Q: What surface of the target does the binder cover?

A: The nanobody covers several strands and adjoining loops of a PKD/Chitinase domain-containing protein from Chloroflexota, where charged side chains mix with hydrophobic ones.

Q: The target sequence is: MPNGDKFGIGDEVKVIIRVSDPDGVKLFKWGVFTQNNVAVEGGDRNCGNATECGIDEEFEAVLEGTFQVGVEAEDANGKRTIETKQIYVG

The starting nanobody is: QVQLVESGGGLVQPGGSLRLSCAASGITIINAFVGWYRQAPGKQRELVARSYPYIRAKYADSVKGRFTISRDNDKSTVYLQMNSLKPEDTAVYYCNIKFIGPLGEPDEESWGQGTQVTVSS

Predicted complex (target, then binder):
């Protein structure tokens, strides 16, 4: 979705994360980071080995720039996976 | 190791106010998530308020409009102004400072020892 990566100052940015693993998702960490790796927003969630887990979060875009949005998930076997996406606010 | 010292707790009547302080000596908090949590007897610790480097502060629904978090980055100190206090606000309040690391790297998190707030007539 091309407009999902681009926002204006004052926009409400929705962060929707869905993680699945047939072995079960133990937990995941997520964040929105500046180009200097400073977290703007983030957190983690204990998924209790559910096979699907996720969050819906929102924040107001008050800082212009390019940001990395991503998730680091750990499954019940200790396997870690990282997925990232860049967004722009301006 | 970071040391967090809370102060400002005490006994107050319903409708009263308190201001909590948390001194984070020896660290720079400008890029940290800083916050206040509370734990009532027999309950789990819950987030009350959190201040961020770049976005607006967030509050638990039960305290919105009554509590205000603020920070003084020059003094490495976090504050919680608590107005219109209710008996259900009675708890130990903990200061929390968290540096969220990049993906694939660990976070760093510190907790204070807590300060008691008691709201009772």
């Amino acid at each position: 979705m091309p407009n999902g990566d681009k926002f204006g100052i004052g926009d409400e940015v929705k962060v929707i994360i869905r993680v699945s693993d047939p072995d079960g998702v133990k937990l995941f960490k997520w964040g929105v980071f500046t180009q200097n790796n400073v977290a703007v927003e983030g957190g983690d969630r204990n998924c209790g080995n559910a096979t699907e887990c996720g969050i819906d979060e929102e924040f107001e875009a008050v800082l212009e720039g390019t940001f990395q949005v991503g998730v680091e998930a750990e499954d019940a076997n200790g396997k870690r996976t990282i997925e990232t996406k860049q967004i722009y606010v301006g | 190791q970071v040391q967090l010292v809370e102060s400002g707790g005490g006994l107050v009547q319903p409708g009263g106010s308190l201001r909590l302080s948390c001194a984070a000596s020896g660290i720079t908090i400008i890029n940290a998530f800083v916050g206040w949590y509370r734990q009532a007897p027999g309950k789990q610790r819950e987030l009350v308020a959190r201040s961020y480097p770049y976005i607006r502060a967030k509050y638990a629904d039960s305290v919105k409009g009554r509590f205000t978090i603020s920070r003084d980055n020059d003094k490495s100190t976090v504050y919680l102004q608590m107005n219109s206090l209710k008996p259900e606000d009675t708890a130990v309040y903990y200061c929390n400072i968290k540096f969220i690391g990049p993906l694939g790297e660990p976070d760093e998190e510190s907790w204070g020892q807590g300060t008691q707030v008691t709201v009772s007539s």

How should I read the results?

A: Structures and changes in binding are all computed, and none is measured. Numbering is sequential along each chain, not by an antibody scheme. Each candidate is a nanobody mutation compared with the baseline, the best design so far.

Q: What does I55S do in CDR2?

A: Expected affinity is about unchanged, so the baseline stays. Isoleucine rests against the target's Glu41 and Phe59, while serine only grazes them and Glu60, suggesting that this packing contributes little.

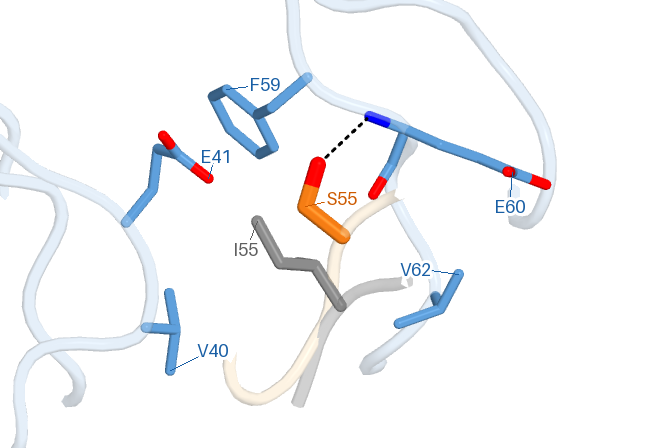
I55S near target Glu41, Phe59 and Glu60, with the old side chain gray, the new one orange and target residues blue. Throughout, dashed lines are the polar contacts of just the one model drawn; a bond that most other predictions lack is treated as absent in the text.

Q: And Y54K next door?

A: It is far less likely to bind, by the model. Tyrosine covers the target's Val38, Val40 and Leu63, a hydrophobic patch that probably suits a ring better than a charge. The lysine candidate has no reliable placement.

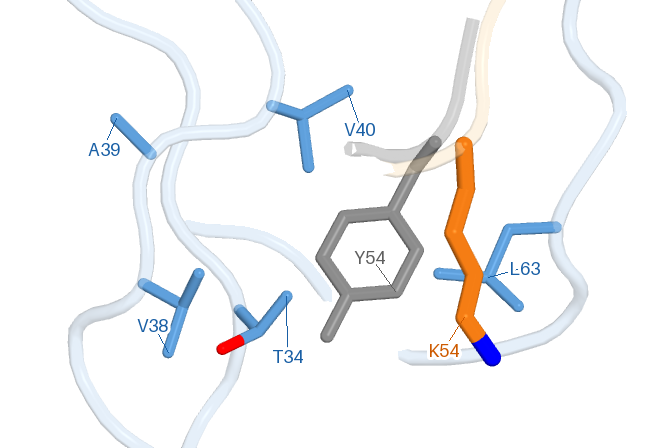
Y54K, overlaid on the earlier pose, near target Val38, Val40 and Leu63.

Q: What about F33N in CDR1?

A: A large reduction in affinity is expected. The binder's Phe33 lies along the target's Ala39, Val40, Glu41 and Gly42. Small, polar asparagine presumably cannot replace that broad surface, and the predicted docking becomes uncertain.

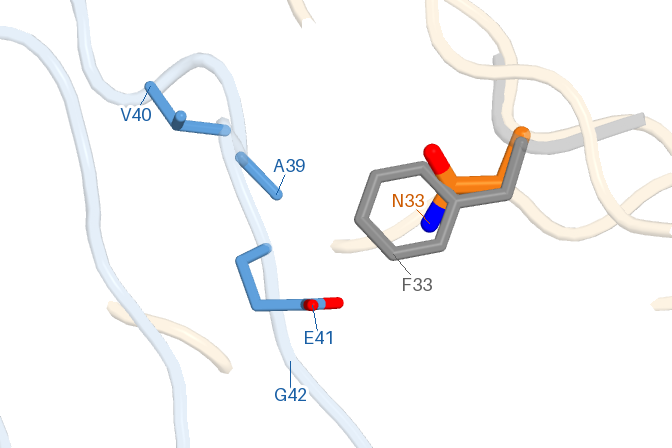
F33N, overlaid on the earlier pose, beside target Ala39 through Gly42.

Q: How does P102N fare in CDR3?

A: The model makes it less likely to bind. Asparagine keeps the backbone hydrogen bond to target Lys29 and the contact with target Asn37. However, the binder's Ile100 and Leu103 lose contact with target Gly42 and Lys29, respectively, perhaps because proline helps shape the loop.

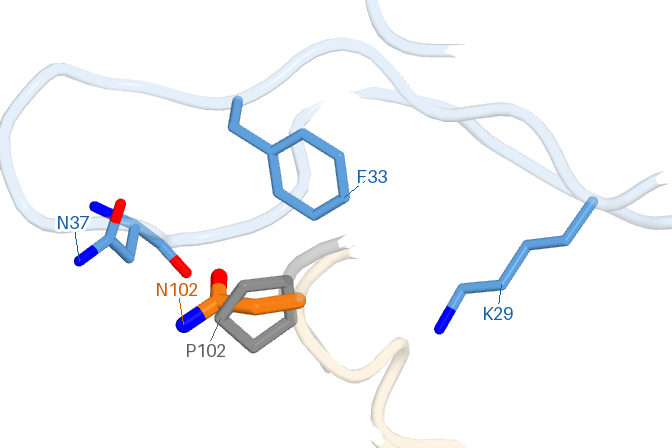
P102N near target Lys29, Phe33 and Asn37.

Q: What happens with P53R in CDR2?

A: This is expected to reduce affinity sharply. Proline only brushes the target's Ala39, and arginine yields no trustworthy complex. So light a contact does not explain the loss, though proline may support the loop's shape.

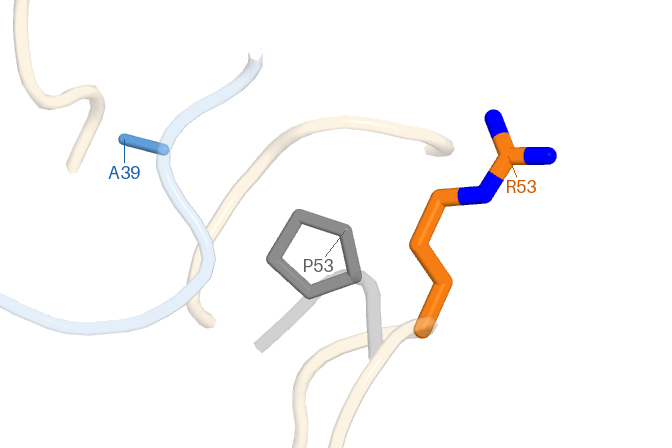
P53R near target Ala39.

Q: And D107N in CDR3?

A: It is expected to enhance affinity and becomes the baseline. Aspartate forms a salt bridge with target Lys29 but sits close to the equally negative target Asp44. Neutral asparagine hydrogen-bonds to both, probably relieving repulsion. Elsewhere, binder Tyr52 gains a hydrogen bond to target Glu41, while binder Leu103 leaves target Lys29 and Val71.

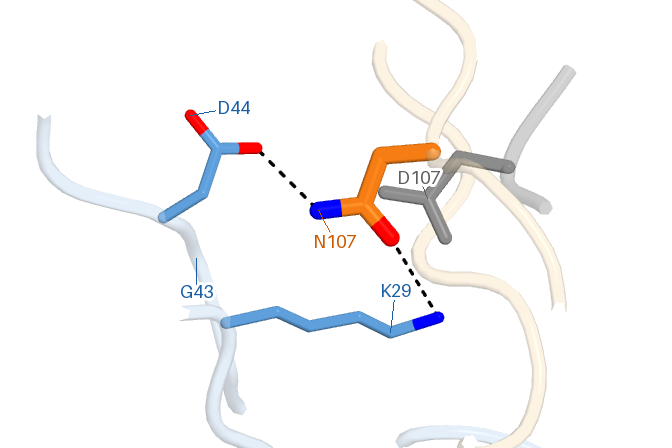
D107N near target Lys29 and Asp44.

Q: What does L103W do in the same loop?

A: It is about as likely to bind, by the model, and is not kept. Leucine touches target Phe33, Gly70 and Ile82. Tryptophan also reaches target residues including Trp30, Glu72 and Thr84, and hydrogen-bonds to Gln68. Losses may offset this: binder Pro102 leaves target Asn37, and binder Asn107 loses its bond to target Lys29.

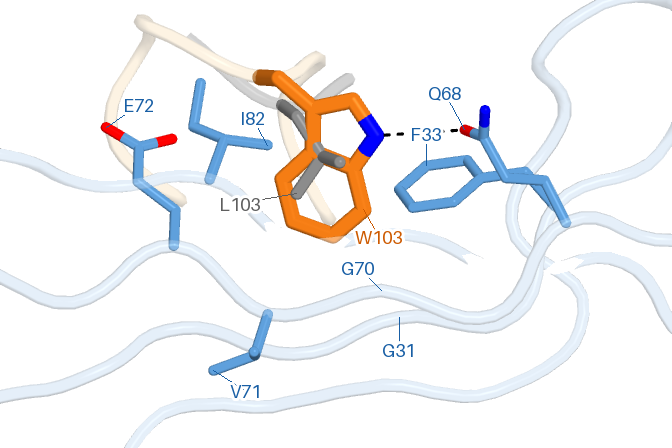
L103W near target Phe33, Gln68, Gly70 and Ile82.

Q: What about P102Y?

A: By the model, it is more likely to bind, and it is carried forward. Tyrosine retains proline's contacts, adds packing against target Phe33 and Gln68, and hydrogen-bonds to Gln68. A ring with a polar tip seems suited to this mixed surface. The binder's Ile55 and Ile100 also reach target Val62 and Gly43, respectively.

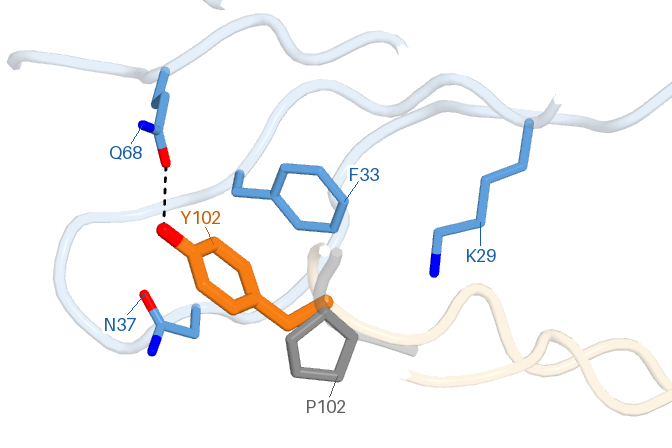
P102Y near target Lys29, Phe33, Asn37 and Gln68.

Q: How does V34G in CDR1 turn out?

A: Enhanced affinity is expected, so it joins D107N and P102Y in the baseline. Neither valine nor glycine makes lasting contact with the target, so the contacts leave this gain unexplained.

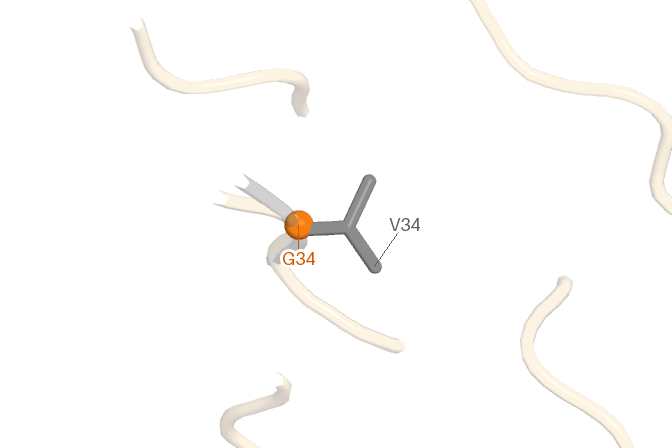
V34G, with no target residue close enough to draw.

Q: And L103E?

A: It is expected to reduce affinity. Glutamate gives up leucine's packing against target Phe33, Gly70 and Ile82, and only skims Gln68 and Glu72. Charge probably fits this hydrophobic spot poorly. The neighboring binder Tyr102 also loses its backbone bond to target Lys29 and its packing against Gln68.

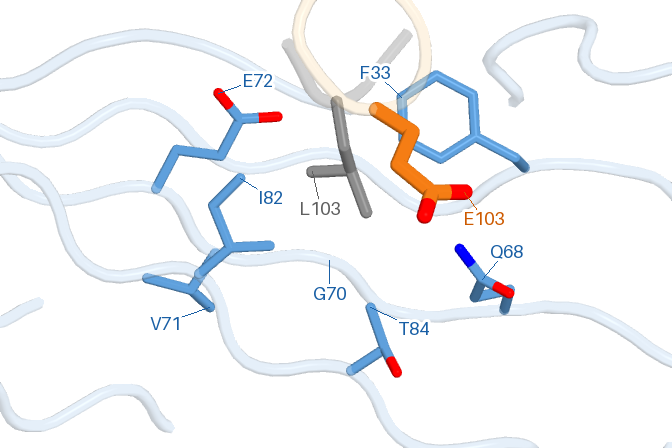
L103E near target Phe33, Gln68, Glu72 and Ile82.

Q: What comes of Y52V in CDR2?

A: This candidate is less likely to bind, by the model. Tyrosine leans on and hydrogen-bonds to target Glu41, whereas valine hardly reaches it or Val40. Binder Arg50 gains a salt bridge to Glu41, apparently too little to compensate.

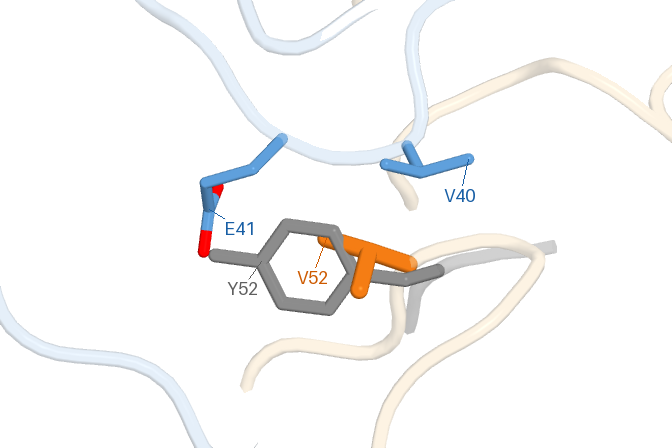
Y52V near target Val40 and Glu41.

Q: What does N107Q do?

A: A steep drop in affinity is expected. Glutamine still touches target Lys29 but loses asparagine's hydrogen bonds to it and to target Asp44. The extra methylene probably puts the same amide out of position.

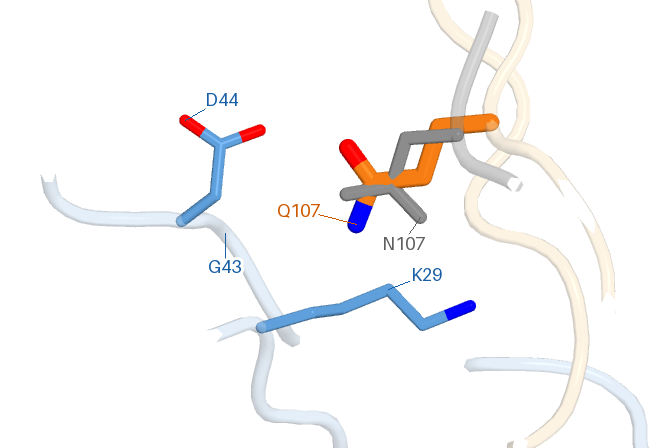
N107Q near target Lys29 and Asp44.

Q: How about L103K?

A: The model finds it much less likely to bind. Lysine makes no persistent target contact in place of leucine's packing, and binder Tyr102 loses its backbone bond to target Lys29. With leucine and tryptophan about level and both charges disfavored, the site appears to want hydrophobic bulk.

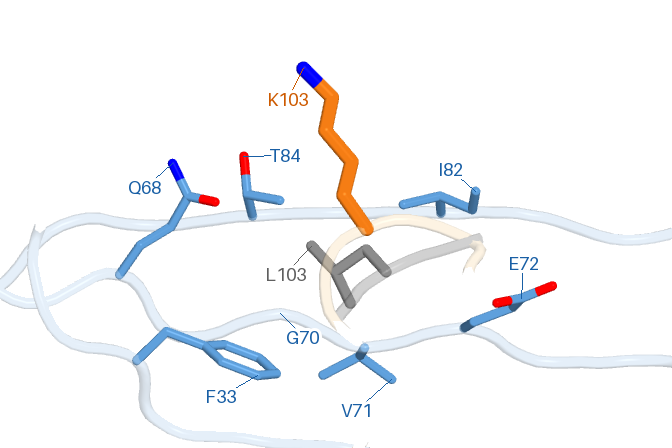
L103K near target Phe33, Gly70 and Ile82.

Q: What happens with Y54R?

A: Reduced affinity is expected. Arginine keeps contact with target Val40 and Leu63 but loses Val38, apparently covering the patch less fully than tyrosine. The contacts do not explain why it fares less badly than lysine.

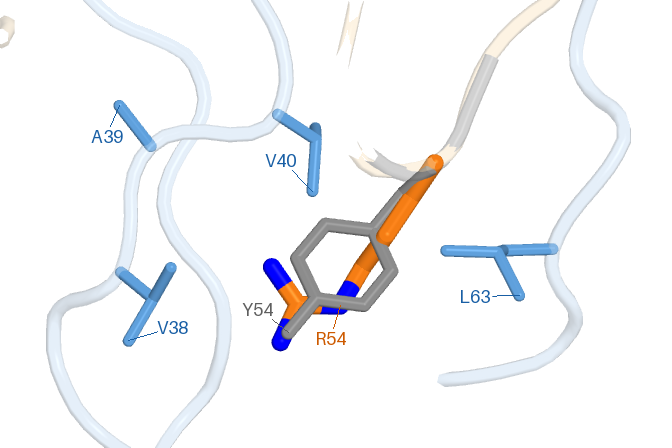
Y54R near target Val38, Val40 and Leu63.

Q: And Y54N?

A: It is less likely to bind, by the model. Asparagine also keeps target Val40 and Leu63 while missing Val38, and binder Ile55 loses target Glu41. Since it is neutral, the trouble at this position probably includes the missing ring as well as charge.

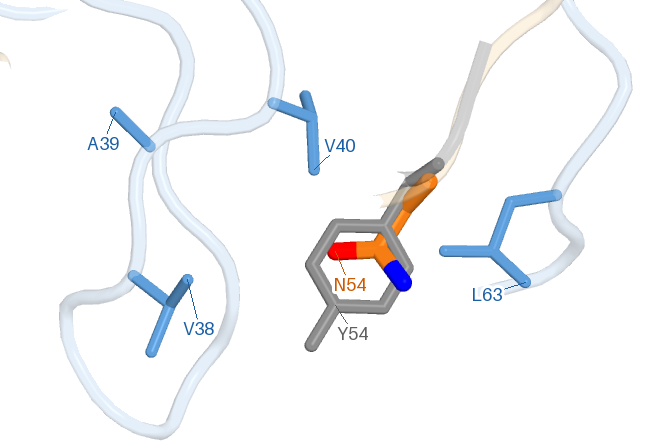
Y54N near target Val38, Val40 and Leu63.

Q: What does Y102G do?

A: This mutation is expected to reduce affinity. The backbone bond to target Lys29 survives, but the contacts with target Phe33, Asn37 and Gln68 vanish, suggesting that the side chain matters in its own right.

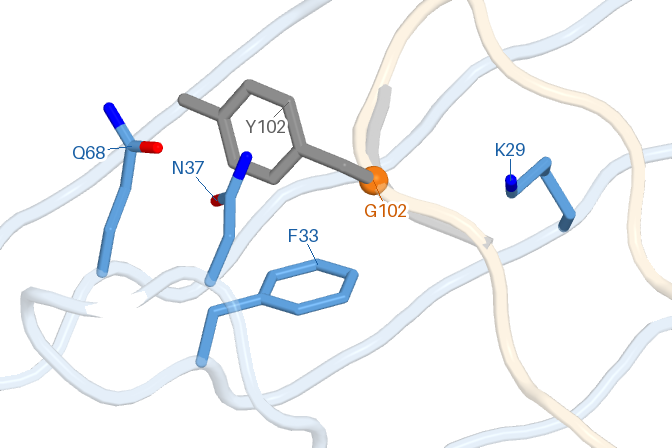
Y102G near target Lys29, Phe33, Asn37 and Gln68.

Q: And Y102I?

A: Binding is less likely, by the model. Isoleucine holds the backbone bond and touches target Asn37, but misses target Phe33 and Gln68. Hydrophobicity alone seems insufficient without tyrosine's reach and hydroxyl.

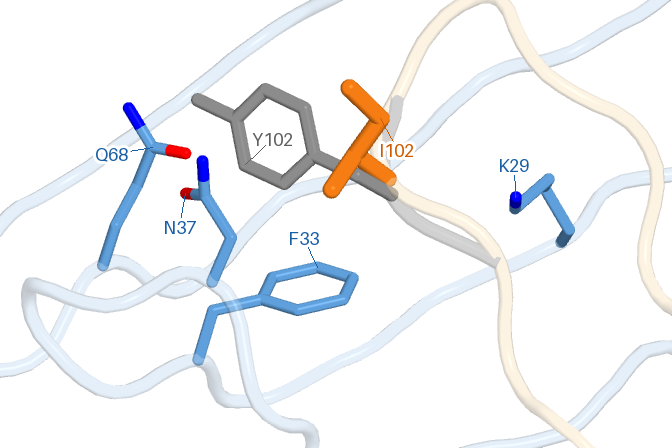
Y102I near target Lys29, Phe33, Asn37 and Gln68.

Q: How does R56E fare in CDR2?

A: It is expected to reduce affinity. Arginine forms a salt bridge with target Glu60, while glutamate puts a like charge beside it, probably turning attraction into repulsion.

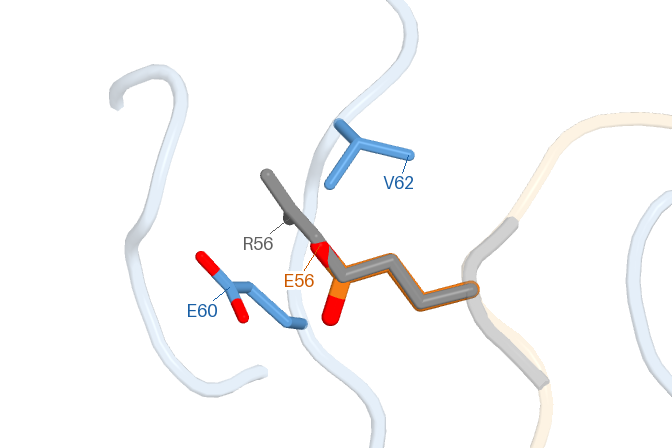
R56E near target Glu60 and Val62.

Q: What about Y52H?

A: The model makes it far less likely to bind. Histidine trades tyrosine's hold on target Glu41 for contact with Val40 and a hydrogen bond to the Ala39 backbone. Binder Arg50 engages target Glu41 and Gly42, but the binder's Phe33 and Ile55 lose packing. As with valine, new contacts apparently cannot replace tyrosine's.

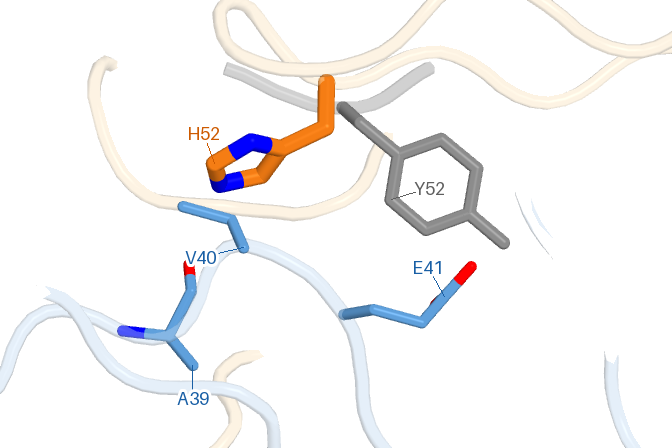
Y52H near target Ala39, Val40 and Glu41.

Q: Which design is best overall?

A: The one carrying D107N, P102Y and V34G. By the model, it is far more likely to bind than the start, and its interface is predicted with confidence.

Its sequence is: QVQLVESGGGLVQPGGSLRLSCAASGITIINAFGGWYRQAPGKQRELVARSYPYIRAKYADSVKGRFTISRDNDKSTVYLQMNSLKPEDTAVYYCNIKFIGYLGEPNEESWGQGTQVTVSS

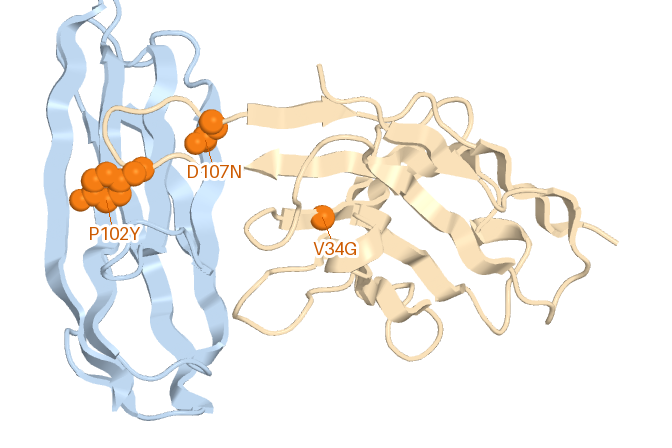
The final complex, with the target pale blue, the binder pale orange and side chains that differ from the start as orange spheres.

Q: What does this target want from a binder?

A: The predictions favor aromatic side chains at binder positions 33, 52, 54 and 102. Phenylalanine at 33 lies along target Ala39 to Gly42, and tyrosine at 54 covers target Val38, Val40 and Leu63. Tyrosines at 52 and 102 combine packing with hydrogen bonds to target Glu41 and Gln68, respectively.

They also favor hydrophobic bulk at binder position 103, arginine at 56 opposite target Glu60, and asparagine at 107 between target Lys29 and Asp44. Proline at 53 and glycine at 34 are preferred for reasons the contacts do not reveal, while 55 tolerates serine. Binder Lys58 and Lys98 form salt bridges with target Glu41 and Asp44, and the CDR3 backbone bonds to target Lys29 and Glu72, though no candidate alters those lysines.

The predictions disfavor replacing the aromatic residues, placing charge on the hydrophobic patches, putting an acid beside the target's acids, and lengthening the amide at binder position 107.